A leucine on a strand near the N-terminus of the target, a DUF6514 family protein from Evtepia sp., lay at the heart of this binding site, which also took in neighboring strands and a helix. The binder was a 93-residue minibinder. None of its versions was made or assayed, so every structure and binding effect here is a prediction.

Target sequence: MRKLLLGEADLTEWAGDPLTCRYQLLVRTTPPPVCCESYGISVEIVQTGEREEVWDLTVRPDRIQELAEQLIGGGVTPCSLRDIVEDWL

Starting binder: MLLEKFVAKDGDFRVTVSILKLEDEIIANVWIKQKGGDVEFLQLTVKEEFYEKFKKRFKELRNVKSEEEALKILDEIIEEFAEEIEVNRVVAN

That leucine, the target's L5, met binder L20, L22 and I27, while binder N29 and Q43 hydrogen-bonded to its backbone. Binder W31 and V39 faced the target helix around P61. Each round made a substitution in the incumbent, the best design so far, and was judged against it.

Round 1 tried I27E, which was predicted to bind far worse. The isoleucine, on the binder's third strand, had rested against target L5, and the variant had no reliable pose. A carboxylate is probably a costly replacement for a hydrocarbon contact.

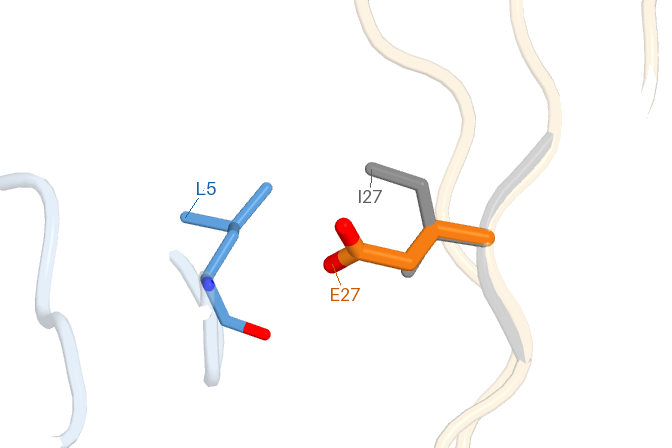
I27E laid onto the earlier pose near target L5, with the old side chain gray, the new one orange and target residues blue. The close-ups each come from a single predicted structure, whose polar contacts are dashed; the description keeps to bonds found in a majority of the models.

W31T, in round 2, ranked far worse. From the same strand, the tryptophan had covered target P61, I64 and Q65. With threonine the complex could not be modelled confidently, perhaps because so short a side chain cannot span that helical surface.

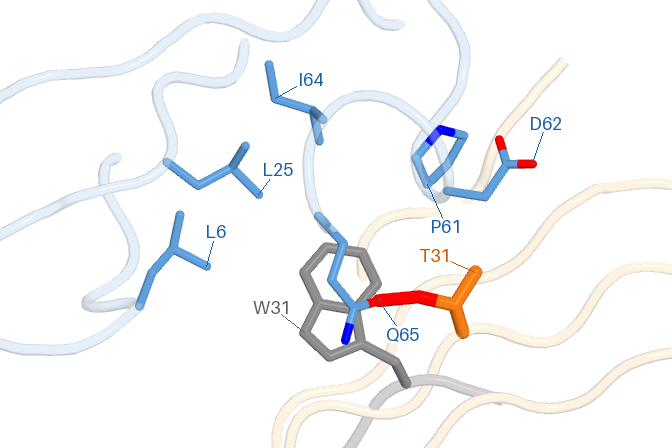
W31T with target L6, L25, P61, D62, I64 and Q65.

Round 3 brought Q43E, a far poorer predicted binder. The glutamine, on the fourth strand, had touched target L4 and hydrogen-bonded to the L5 backbone. Glutamate has nearly the same shape but is charged and lacks the amide's hydrogen-bond donor, which may be why no dependable pose emerged.

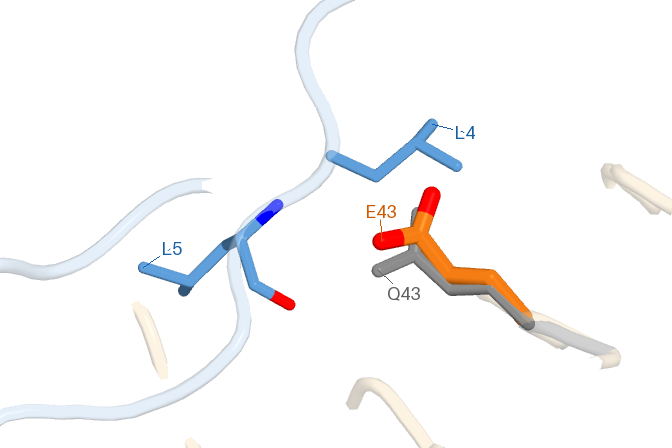
Q43E laid onto the earlier pose beside target L4 and L5.

In round 4, N29Q was expected to be a much weaker binder. The third-strand asparagine had hydrogen-bonded to the backbone of target L5 and L6. Glutamine kept the amide, yet the binding mode became uncertain, suggesting that an extra methylene put the group out of position.

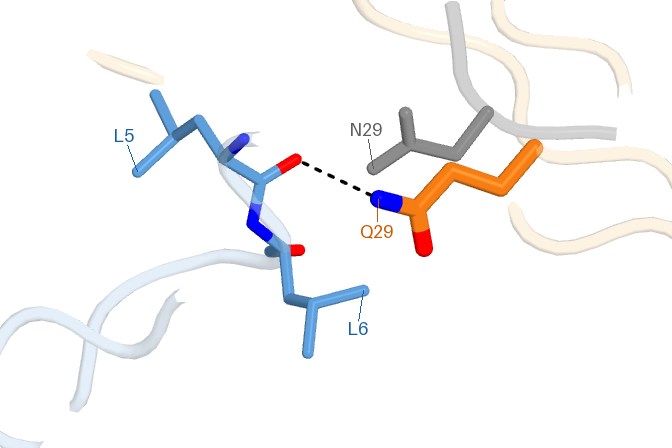
N29Q beside target L5 and L6.

K33Y followed in round 5 and was predicted to bind worse. This third-strand lysine had no consistent contact with the target, and the tyrosine variant had no trustworthy pose, so contacts did not explain the decline. Losing a positive charge near the target's acidic helix was one possibility.

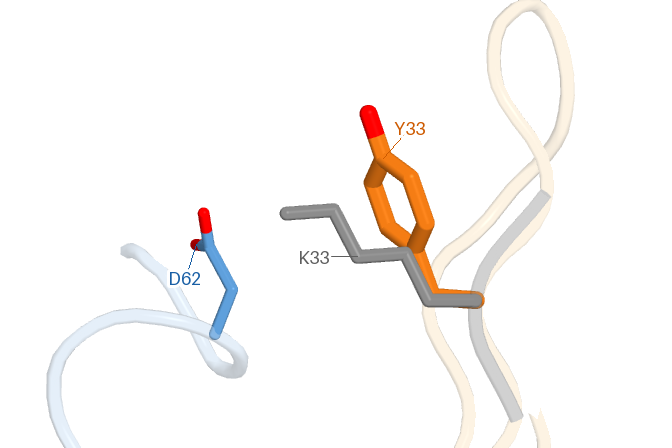
K33Y near target D62.

Round 6 tested W31R, which was predicted to be severely damaging. Again the pose was unreliable, leaving no clear replacement for the ring's contacts with target P61, I64 and Q65. Since both a short side chain and a long charged one fared badly, the position seemed to need a broad, largely nonpolar face.

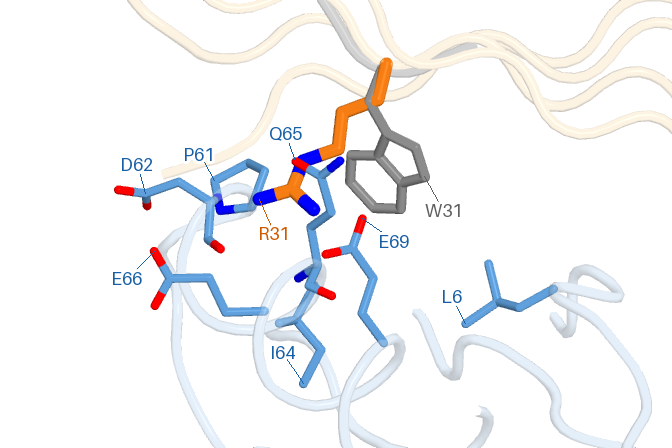
W31R laid onto the earlier pose among target L6, P61, D62, I64, Q65, E66 and E69.

With V91P, round 7 produced a far better predicted binder, which became the incumbent. The valine, in the binder's C-terminal loop, had only grazed target E37 and Y39, whereas the proline sat against target P61. Binder V90 gained target L25, and binder A92 formed a backbone hydrogen bond to target E37, while binder W31 and A92 both let go of P61. Proline restricts the backbone, so it plausibly held the tail in a shape that fitted the target.

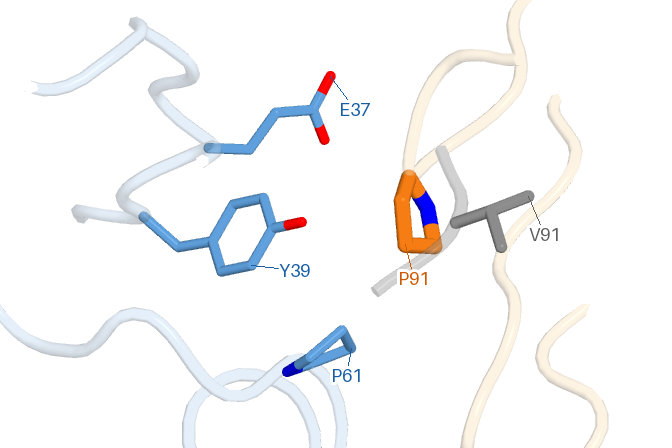
V91P with target E37, Y39 and P61.

Round 8 put F41I into that new incumbent, and it ranked far worse. The fourth-strand phenylalanine had nestled among target L4, L6 and L25, but isoleucine merely brushed L25. Binder W31 picked up target L6 and binder K33 formed a salt bridge with target E66, without making up the loss. This leucine cluster apparently needed the ring's reach as well as its hydrophobicity.

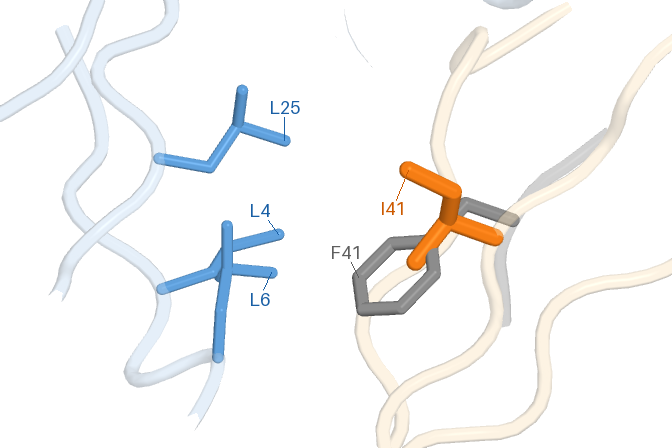
F41I facing target L4, L6 and L25.

R89T, in round 9, was predicted to be tolerated, ranking about level with the incumbent, which stayed. This fifth-strand position hydrogen-bonded to target R2 through the backbone, something threonine did just as arginine had. Binder F41 lost its contact with target L25, at no evident cost.

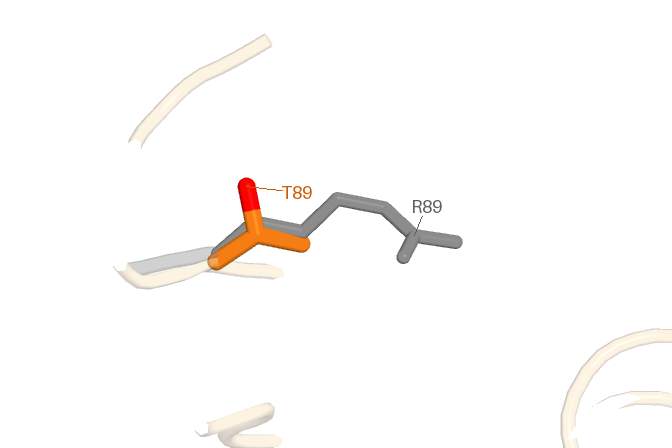
R89T, with no target residue close enough to be drawn.

In round 10, F58I was predicted to be advantageous and joined V91P in the incumbent. Neither residue at this position in the binder's first helix made steady contact with the target, so the interface offered no explanation. An effect on the binder's own packing was conceivable.

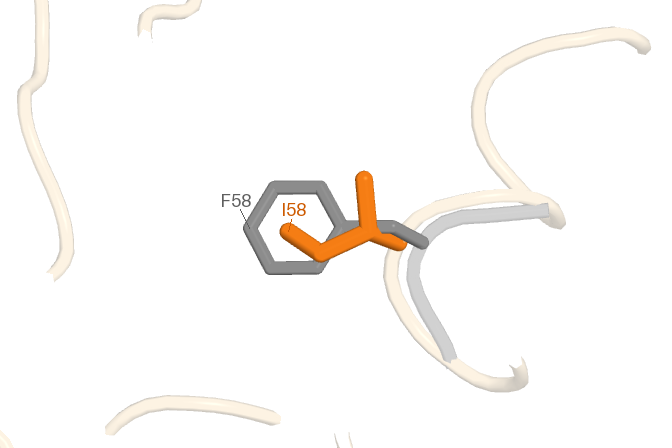
F58I, with no target residue within drawing range.

Round 11 introduced V39Y, expected to be a much weaker binder. The fourth-strand valine had lain against target P61 and D62. Tyrosine kept both and also reached target Q65, even hydrogen-bonding to it. However, binder V90 lost target L25 and binder P91 lost target P61, as though the larger ring had unseated the tail.

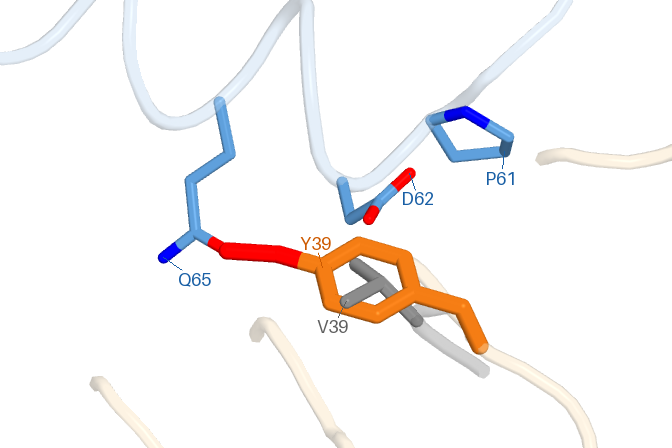
V39Y against target P61, D62 and Q65.

V39H, in round 12, also ranked far worse. Histidine kept only target D62, giving up P61. The same tail contacts disappeared, along with the one between binder F41 and target L6. A bulky, polar ring seemed a poor match for the proline surface that valine had covered.

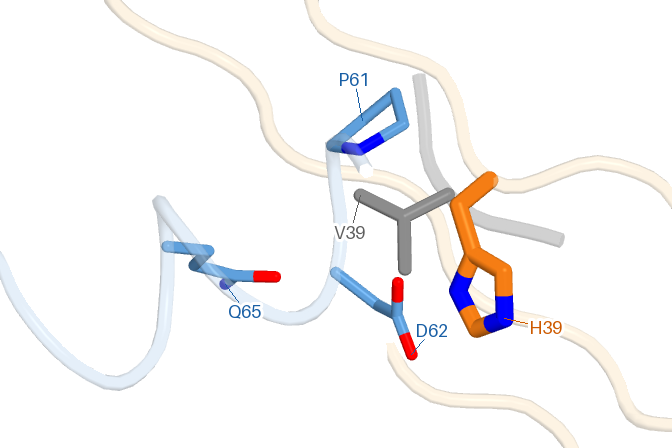
V39H against target P61, D62 and Q65.

Round 13 tried L22Y, which left predicted binding essentially unchanged and was not carried forward. On the binder's second strand, tyrosine preserved the leucine's contact with target L5 and added target R22. There appeared to be room for a ring here, but no reward for it.

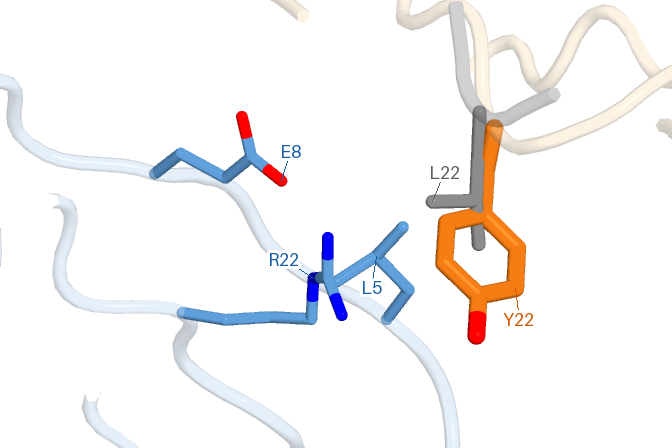
Binder L22Y with target L5, E8 and R22.

Q43R, in round 14, was predicted to bind far worse. No credible pose remained to replace the glutamine's contact with target L4 and its bond to the L5 backbone. Arginine can donate hydrogen bonds, but it is longer and charged. Taken with Q43E, this pointed to a need for a neutral amide of the right length.

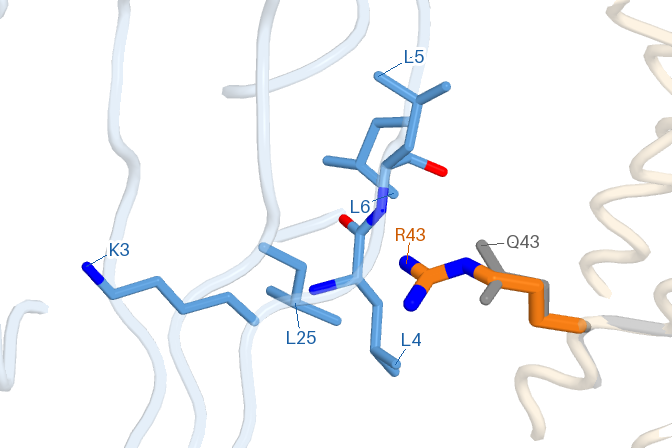
Q43R laid onto the earlier pose near target K3, L4, L5, L6 and L25.

In round 15, R89D gave a poorer predicted binder. The backbone hydrogen bond to target R2 survived, so contacts did not account for the drop. Because threonine had been tolerated, losing the positive charge was an unlikely cause. Aspartate's negative charge or its weak preference for strands fitted better.

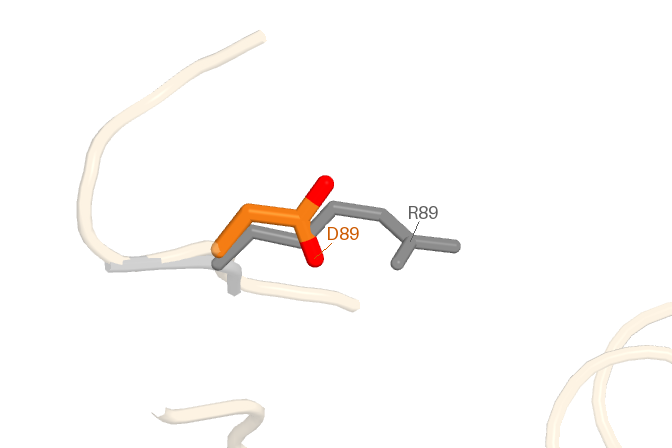
R89D, with no target residue near enough to appear.

Round 16 tested V39L, which was predicted to be strongly damaging. Leucine retained target P61 and D62 and added Q65, so no lost contact explained the result. Every replacement tried here was larger than valine and lacked its beta branch, suggesting that a compact, strand-favoring residue mattered more than extra contact.

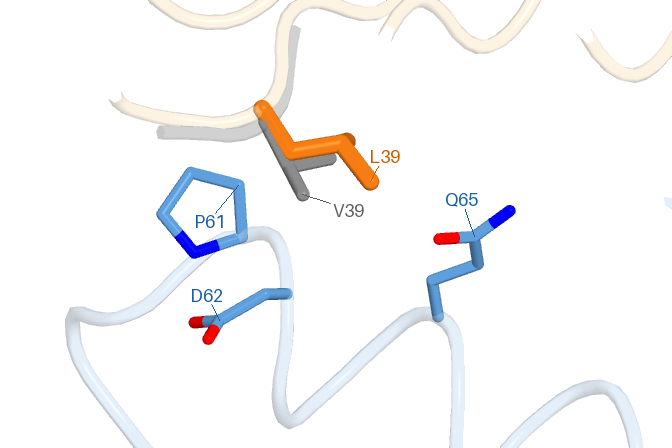
V39L against target P61, D62 and Q65.

The best design overall was therefore F58I/V91P, which ranked far better than the start and had a confidently modelled interface.

Final binder: MLLEKFVAKDGDFRVTVSILKLEDEIIANVWIKQKGGDVEFLQLTVKEEFYEKFKKRIKELRNVKSEEEALKILDEIIEEFAEEIEVNRVPAN

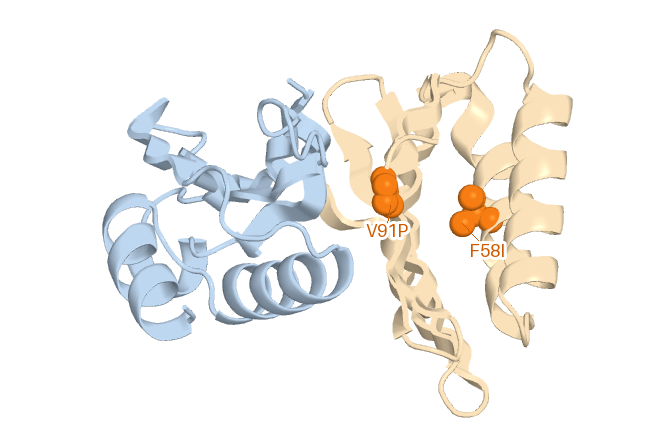
The final complex, with the target pale blue, the binder pale orange and the side chains changed from the start as orange spheres.

For this target, the predictions favored neutral amides that bond to the backbone around its L5 and L6, namely asparagine at binder position 29 and glutamine at 43. Around them they favored nonpolar cover: phenylalanine at binder 41 for target L4, L6 and L25, and leucine or tyrosine at binder 22 for target L5. Isoleucine was preferred to glutamate at binder 27, although its L5 contact was not evident in the final model.

Toward the target helix, the preferred binder residues were a broad tryptophan at 31, which in the end rested on target Q65, and a compact valine at 39. Proline at binder 91 met target P61, with its neighbors engaging target L25, Y39 and E37. Isoleucine at binder 58 helped without touching the target, and binder 89 accepted arginine or threonine.

The predictions argued against charge at binder 27, 31 or 43, a longer amide at 29, smaller side chains at 31 or 41, tyrosine at 33, aspartate at 89, and growing beyond valine at 39, even when that added contacts.